# Nanobody variants against an ATP synthase delta/epsilon domain

The target is the ATP synthase F1 complex delta/epsilon subunit N-terminal domain-containing protein from Actinomycetaceae.

Target sequence: MSKRLSIEVVNRTSTLWEGEADYVSIPALDGRLGVLPGRQPVLAVLNTGNVEVRGADPGGEVNISVSGGFASVDDDFVTVVVDEGTVI

Starting nanobody, numbered sequentially along its chain: EVQLVESGGGLVRAGGSLRLSCAASLRSSSLRISVMGWFRQDPGKEREFVAAIMASTSITSYPDSVKGRFTISKDNARNAVYLQMNNLKPEDTAVYYCAVLVRDRGTGRSTLYWGQGTQVTVSS

Predicted complex (target, then binder):
């Protein structure tokens, strides 16, 4: 098993949340996308919903409400670029 | 530091085509482009995602509003991204912004860089 996920959630001007985690669930247009370390690359269009981060450091369990944008997963780096978003 | 140079906007009739270009200059060898893409914005509204392409692969992503009409492509050697916009509609009228997600391999952090925007106007 490689490293944990490195996750950043950003909007146009700032970082909304960043950290390491065991797992993230992303509200993709085609249905929820679950991401564990080692996932093959994916670029997904966001639906409206929550990005759910589990095993997060910091925070443990973190939810970010998002509306639009995209998520990029490559080499255990997860970047969620949102039109709008709020850490719940 | 990253600098973006955009070009290709303009005025076109409905049904027409435009091609947008954006080139990135990276000032450090620790920086790598991870995603290149385009957003658009009407005055007074939030920016809307239009298209993205992963730099490490050819994986692309589009919202339903442009799928089938817009094509994103890249030239990794030039750190450039292109948006071919076909069958343009009046609702495509907006300022289009190049966006480049750059990861610093030294710190592991990503930064989203934006171009200044280019106007696209589609007349009916």
């Amino acid at each position: 098993m490689s490293k944990r996920l490195s996750i950043e959630v950003v909007n146009r001007t700032s970082t909304l949340w960043e950290g390491e985690a065991d797992y993230v669930s992303i509200p993709a247009l085609d249905g929820r996308l679950g991401v564990l370390p080692g996932r093959q690359p994916v670029l997904a269009v966001l639906n409206t919903g929550n990005v759910e981060v589990r095993g997060a450091d910091p925070g443990g369990e973190v939810n970010i409400s998002v509306s639009g944008g995209f998520a990029s997963v490559d080499d255990d780096f997860v970047t969620v670029v949102v039109d709008e978003g709020t850490v719940i | 530091e990253v600098q973006l140079v955009e070009s290709g906007g303009g005025l076109v009739r409905a049904g027409g085509s435009l091609r947008l270009s954006c080139a990135a200059s990276l000032r450090s060898s620790s920086l790598r482009i991870s995603v290149m893409g385009w957003f658009r914005q009407d005055p007074g509204k939030e920016r809307e995602f239009v298209a993205a392409i992963m730099a490490s692969t050819s994986i692309t992503s589009y919202p339903d509003s442009v799928k089938g009409r817009f094509t994103i492509s890249k030239d990794n050697a030039r750190n450039a991204v292109y948006l071919q916009m076909n069958n343009l509609k009046p609702e495509d009228t907006a300022v289009y912004y190049c966006a480049v997600l750059v990861r610093d391999r030294g710190t592991g952090r990503s930064t989203l860089y934006w171009g200044q925007g280019t106007q696209v106007t589609v007349s009916s």

All structures, and all judgments of whether binding rises, falls or holds, are computed rather than measured.

## M54Y

Binder M54, in CDR2, rests against target P41, L43 and D74. When placed in the starting sequence, M54Y shifts predicted binding unfavorably. Tyrosine adds hydrogen bonds to target S72 and the backbone of V42 and V73, while binder S56 loses its bond to target D74. The new bonds may not repay the cost of burying a hydroxyl.

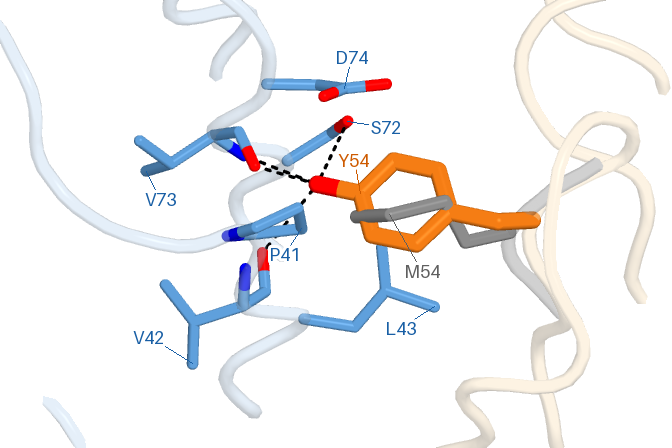
M54Y near target P41, L43, S72 and D74, with the old side chain gray, the new one orange and target residues blue. In every panel, a dashed line is a polar contact in that particular model; a bond that most other predictions lack is treated as absent in the text.

## M54A+I59A

Binder M54 and its CDR2 neighbor I59 both cover target P41 and L43. Compared with the parent sequence, the binder carrying M54A+I59A shows a predicted loss of affinity. Both alanines only graze L43, probably leaving this hydrophobic patch underfilled, though their effects cannot be separated.

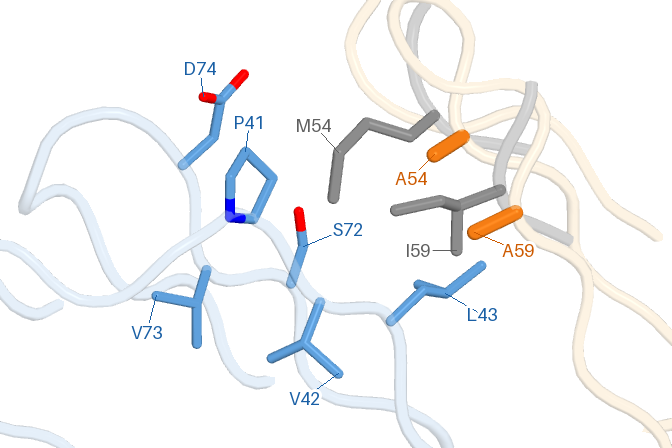
M54A+I59A near target P41, L43 and D74.

## I59L+L112F

Binder I59 lies against target P41 and L43, while L112 in CDR3 brushes target N11 and V81. When I59L+L112F is applied, binding should persist about unchanged. L59 trades target L43 for V42, and F112 settles against target F70 and V81. Both positions stay hydrophobic, which may explain the tolerance, although opposing effects could also cancel.

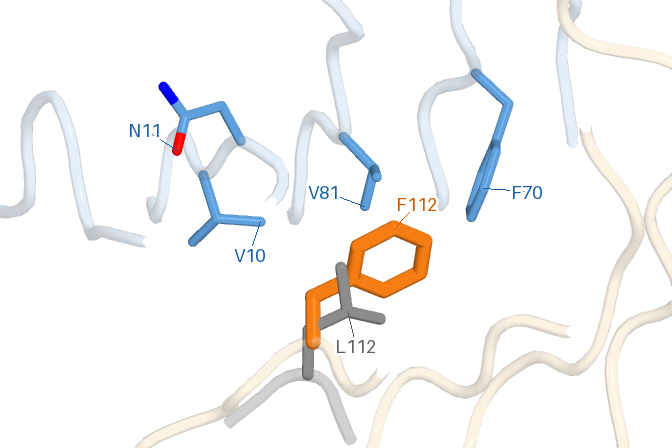
L112F near target N11, F70 and V81.

## A52S+S61D

In CDR2, binder A52 skims target L43, while S61 contacts L43 and hydrogen-bonds to the target V45 backbone. The A52S+S61D variant is predicted to bind worse. S52 sits more firmly against L43, but D61 hardly reaches it and lacks the backbone bond. Added polarity beside a leucine is a plausible cost of either replacement.

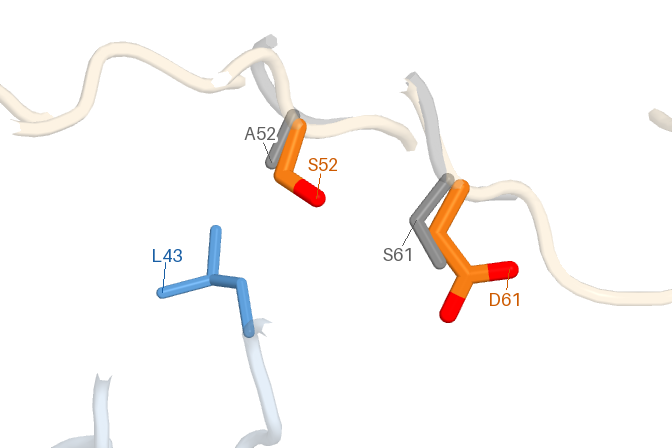
A52S+S61D near target L43, with the old binder laid onto the new pose.

## M54F

Binder M54 spans target P41, L43 and D74. Placed in the parent sequence, M54F leaves predicted binding about where it was. Phenylalanine keeps those contacts and adds target V42. The bond from binder S56 to target D74 disappears here too, so tyrosine's penalty more likely comes from its hydroxyl than from its ring or that lost bond.

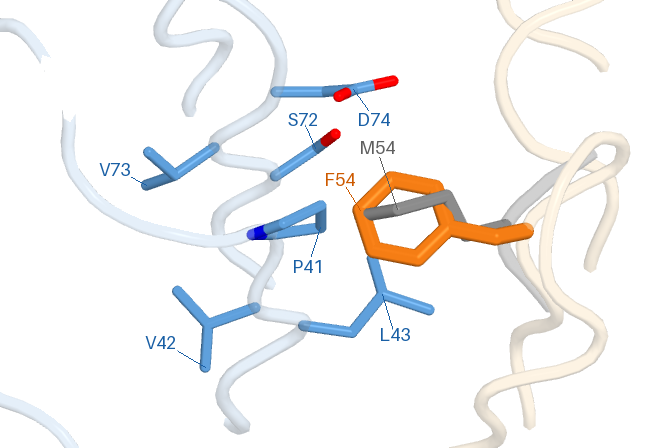
M54F near target P41, V42, L43 and D74.

## M54F+T57G

Binder T57, in CDR2, shares target P41 with M54. Relative to the parent sequence, M54F+T57G shows essentially no change in computed affinity. F54 covers target P41, V42 and L43, G57 makes no lasting contact, and binder S56 again loses its bond. Since M54F alone is also neutral, the threonine side chain seems dispensable in this setting.

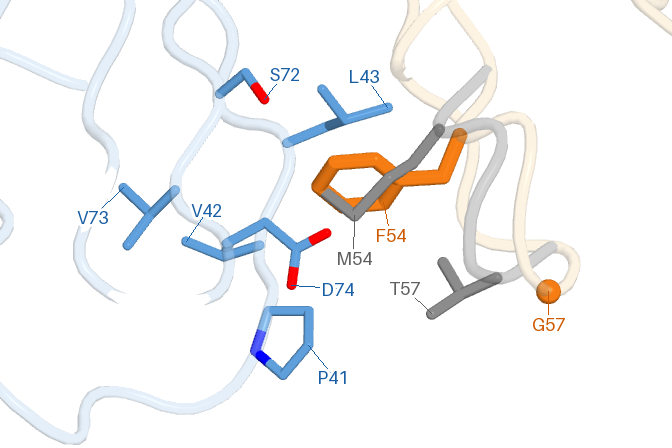
M54F+T57G near target P41, V42 and L43.

## R109K

Binder R109, in CDR3, forms a salt bridge with target E18. With R109K applied, binding should hold about steady. Lysine only brushes target E8, T15 and E18. Either the bridge contributes little, or a positive charge near these glutamates is enough.

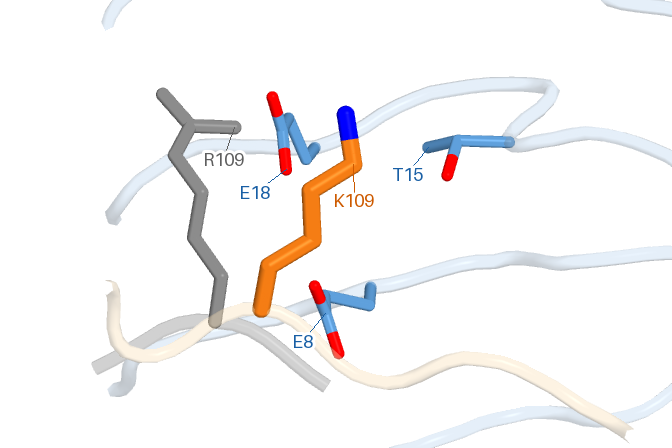
R109K near target E8, T15 and E18.

## G108H

Binder G108, in CDR3, has no persistent contact with the target. The G108H variant is predicted to bind better and becomes the parent sequence. Histidine lightly touches target E8 and F77. Its ring may add some packing, or replacing glycine may restrain the loop, but such faint contacts do not settle the reason.

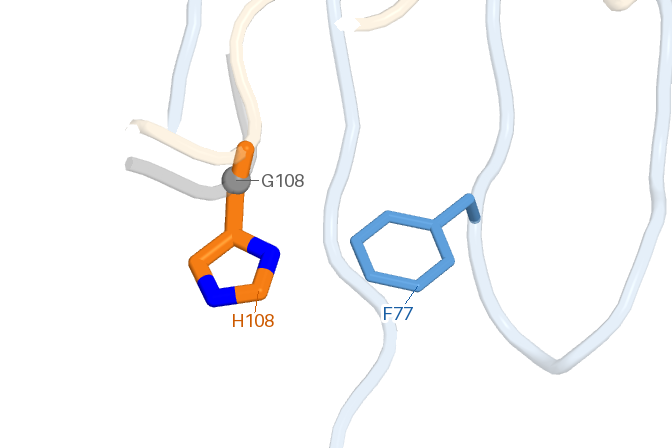
G108H near target F77.

## M54P

Binder M54 reaches target P41, L43 and D74. In the new parent sequence, M54P shifts predicted binding sharply downward. Proline retains only L43. It lacks the reach of methionine or phenylalanine, and its constrained backbone may also distort CDR2.

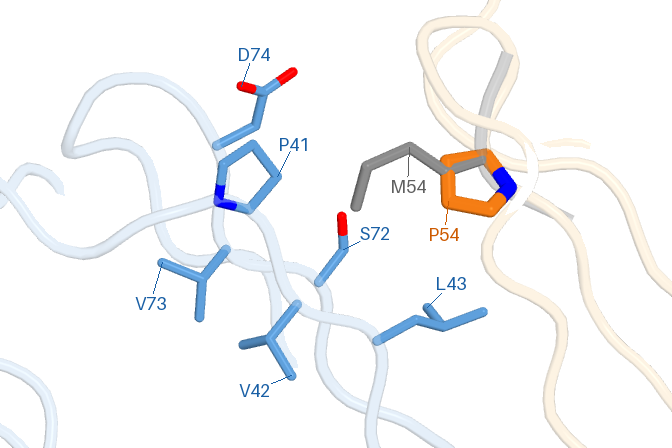
M54P near target P41, L43 and D74.

## L112Q

Binder L112 makes light contact with target N11 and V81. Against the parent sequence, the binder carrying L112Q shows a loss of modelled affinity. Glutamine hydrogen-bonds to the target N11 backbone, but binder W114 loses its bond to the target R12 backbone. The exchange apparently fails to make up for removing a nonpolar group near V81.

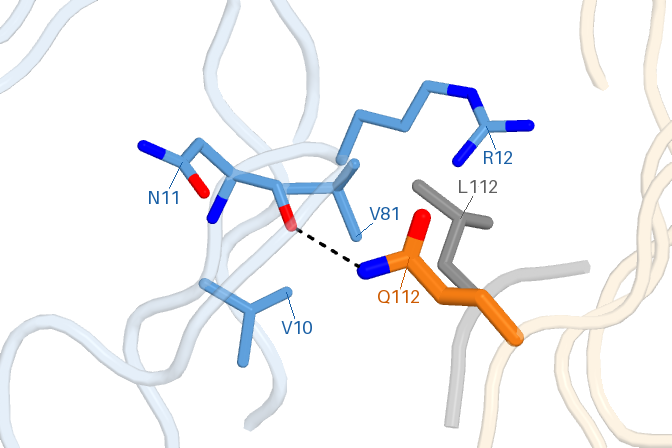
L112Q near target N11, R12 and V81.

## S61R+L112A

Binder S61 sits against target L43, and L112 grazes target N11 and V81. When S61R+L112A is applied, binding should weaken. R61 bonds to the target L43 backbone and touches V45, while A112 makes only glancing contacts. Binder framework residues F39 and R47 gain contacts, but binder S56 and W114 lose their hydrogen bonds to target D74 and R12. Either replacement could be unsettling the fit.

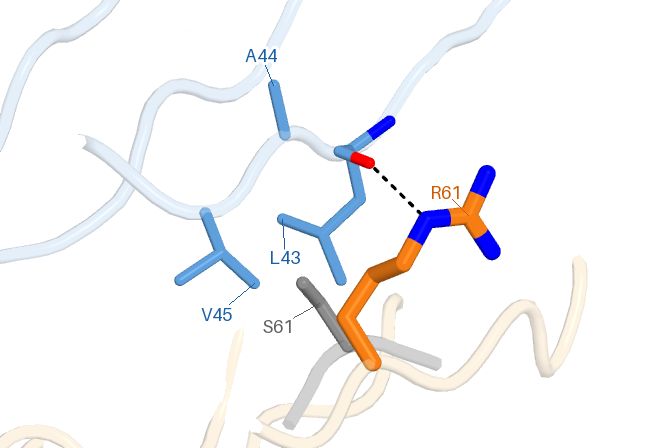
S61R near target L43, A44 and V45.

## S61A

In the current parent sequence, binder S61 contacts target L43 without its earlier bond to the V45 backbone. The S61A variant is expected to bind better and is carried forward. Alanine keeps the L43 contact, so the benefit probably comes from removing an unpaired hydroxyl beside a hydrophobic side chain. This fits the losses in the variants carrying aspartate or arginine here.

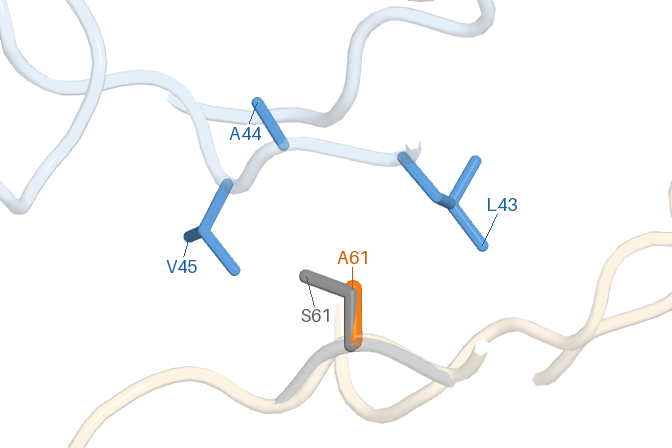
S61A near target L43, A44 and V45.

## R103S+L112D

In CDR3, binder R103 leans on target F77, and L112 skims target N11, R12 and V81. Introducing R103S+L112D shifts predicted binding strongly for the worse. S103 still touches F77, but D112 lies against target V10 with its charge close to target E8, and binder S110 loses its backbone bond to E8. Removing a positive charge and adding a negative one near this glutamate likely outweighs the packing gained by binder F39 and L101.

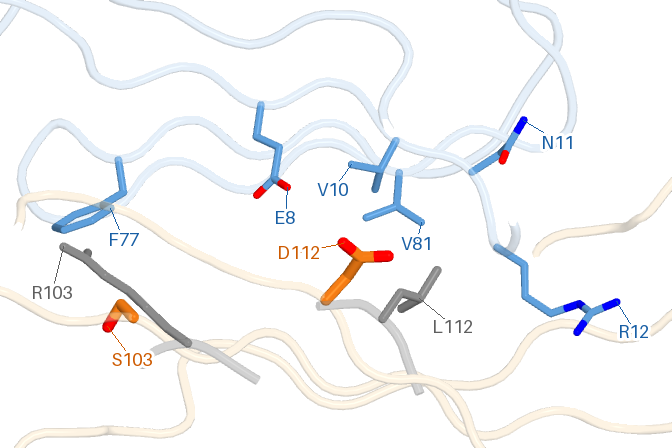
R103S+L112D near target E8, V10, F77 and V81.

## R109K

Binder R109 still pairs with target E18 in the parent sequence, which now includes G108H+S61A. The binder carrying R109K shows no appreciable change in predicted affinity. Lysine keeps the salt bridge this time, suggesting that either basic residue serves.

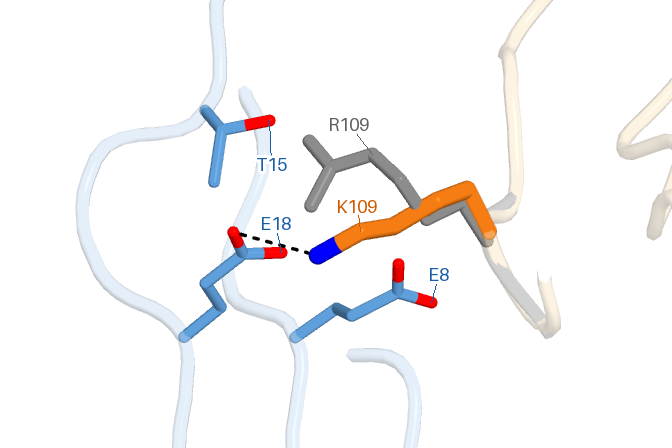
R109K near target E8, T15 and E18.

## L101F+R103K

In CDR3, binder L101 rests on target T79 and R103 on target F77. With L101F+R103K, binding should weaken greatly. F101 touches both target residues, while K103 has no stable contact. Binder S110 loses its side-chain bond to target E8, and binder V35 leaves target L43. The larger ring may crowd the loop, or lysine may lack the flat guanidinium surface that suits F77.

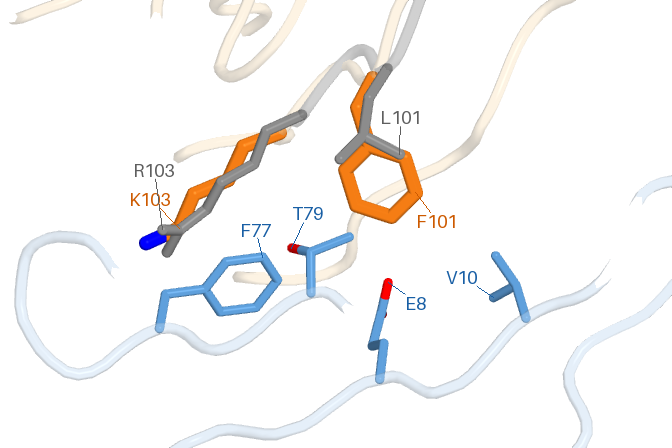
L101F+R103K near target E8, F77 and T79.

## V35I

Binder V35, in CDR1, fits against target L43 and F70. The V35I variant is predicted to bind worse. Isoleucine keeps F70 but trades L43 for target S72, and binder I59 also loses L43. The extra methylene seems to disturb a closely fitted hydrophobic cluster.

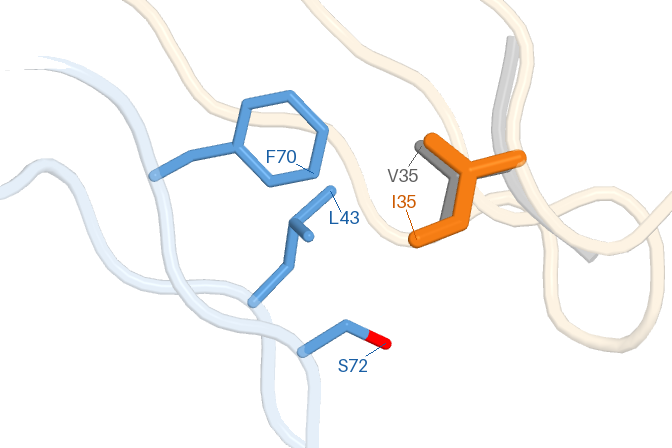
V35I near target L43, F70 and S72.

## V35E+I59V

Binder V35 touches target L43 and F70, and I59 covers target P41 and L43. In the parent sequence, V35E+I59V shifts predicted binding very unfavorably. E35 leaves L43 and hydrogen-bonds to target S72, while V59 no longer reaches P41. A carboxylate against F70 and thinner hydrophobic coverage could both contribute.

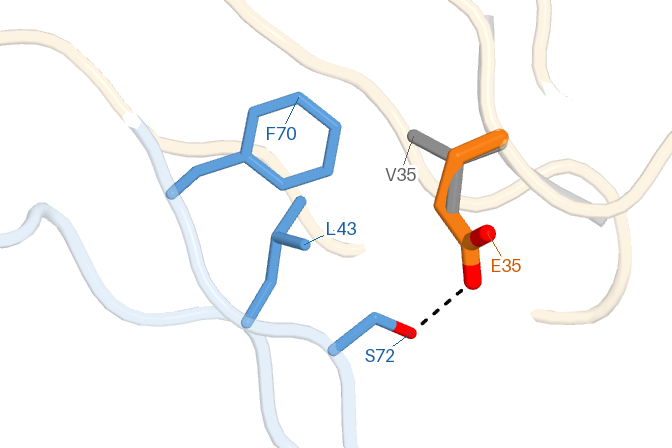
V35E near target L43, F70 and S72.

## V35I+I59V

Binder V35 and I59 share target L43 and also reach target F70 and P41, respectively. Compared with the parent sequence, V35I+I59V shows a large loss of computed affinity. I35 again trades L43 for target S72, and V59 keeps only L43. The loss exceeds that of V35I alone, suggesting that shortening position 59 adds a cost, perhaps through losing P41.

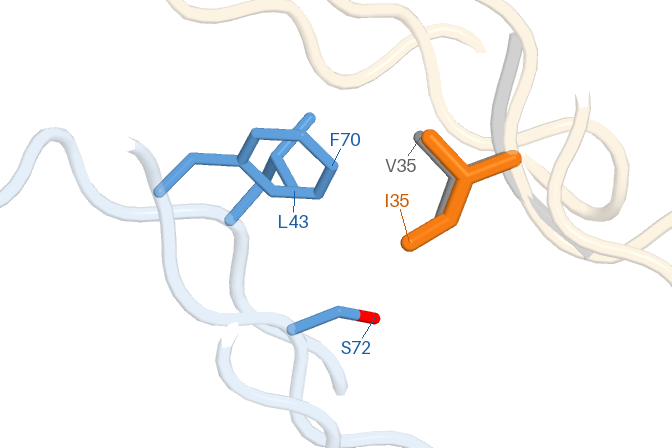
V35I near target L43, F70 and S72.

## R109K+S110A

Binder R109 bridges to target E18, while S110 hydrogen-bonds to target E8 through both side chain and backbone. When R109K+S110A is applied, binding should strengthen, and the pair is kept. A110 retains the backbone bond. K109 forms salt bridges with target E8 and E18 and a hydrogen bond to T15, while binder R103 gains a bridge to E8 and a bond to target T79. R109K alone is neutral, so the gain appears to need S110A, alone or in combination. Removing the hydroxyl may free E8 for charged partners.

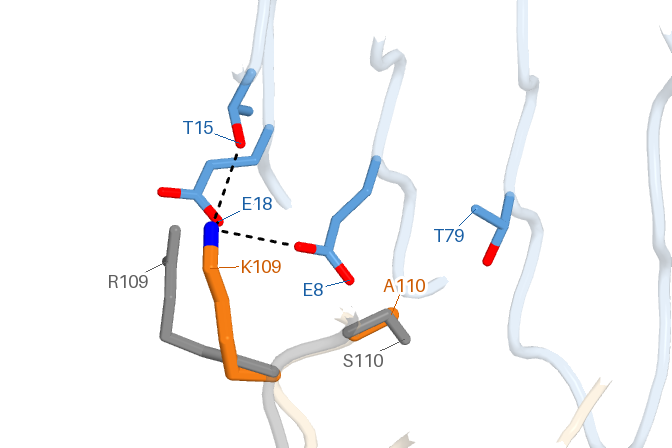
R109K+S110A near target E8, T15, E18 and T79.

## The final design

The best design carries S61A+G108H+R109K+S110A. It is predicted to bind far better than the starting nanobody, with a confidently modelled interface.

Final sequence: EVQLVESGGGLVRAGGSLRLSCAASLRSSSLRISVMGWFRQDPGKEREFVAAIMASTSITAYPDSVKGRFTISKDNARNAVYLQMNNLKPEDTAVYYCAVLVRDRGTHKATLYWGQGTQVTVSS

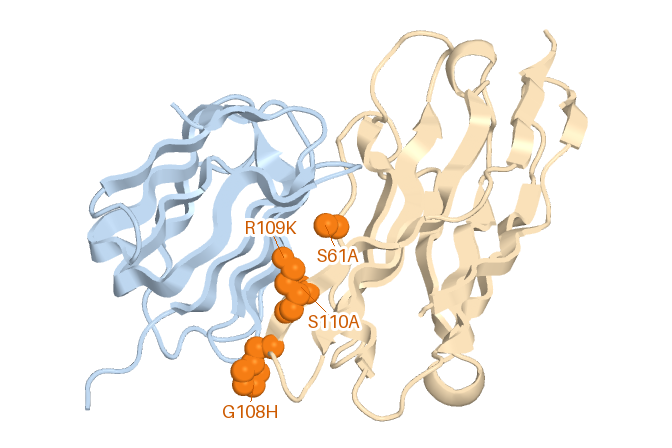
The final complex, with the target pale blue, the binder pale orange and side chains that differ from the start as orange spheres.

## What this target wants from a binder

The predictions favor closely fitted nonpolar side chains over target P41, L43, V45 and F70. On the binder, that means valine at 35, methionine or phenylalanine at 54, isoleucine or possibly leucine at 59, and alanine at 61. Framework F39 and F49 also cover F70, and W114 bonds to the target R12 backbone, though none of these is varied.

Along the target strands bearing E8, E18, F77 and T79, the predictions favor a positively charged CDR3. Binder R103 and K109 pair with the glutamates, A110 bonds to E8 through its backbone, H108 lies against F77, and L101 rests on T79. Position 112 appears to suit a sizable hydrophobic residue.

The predictions disfavor enlarging binder position 35, shortening 59, and placing proline or tyrosine at 54. Variants that put charge into the hydrophobic patch, bring an acid near target E8 or replace R103 also fare poorly, though each carries a second replacement. A new hydrogen bond is no guarantee of a predicted gain, especially where it comes at the expense of nonpolar fit.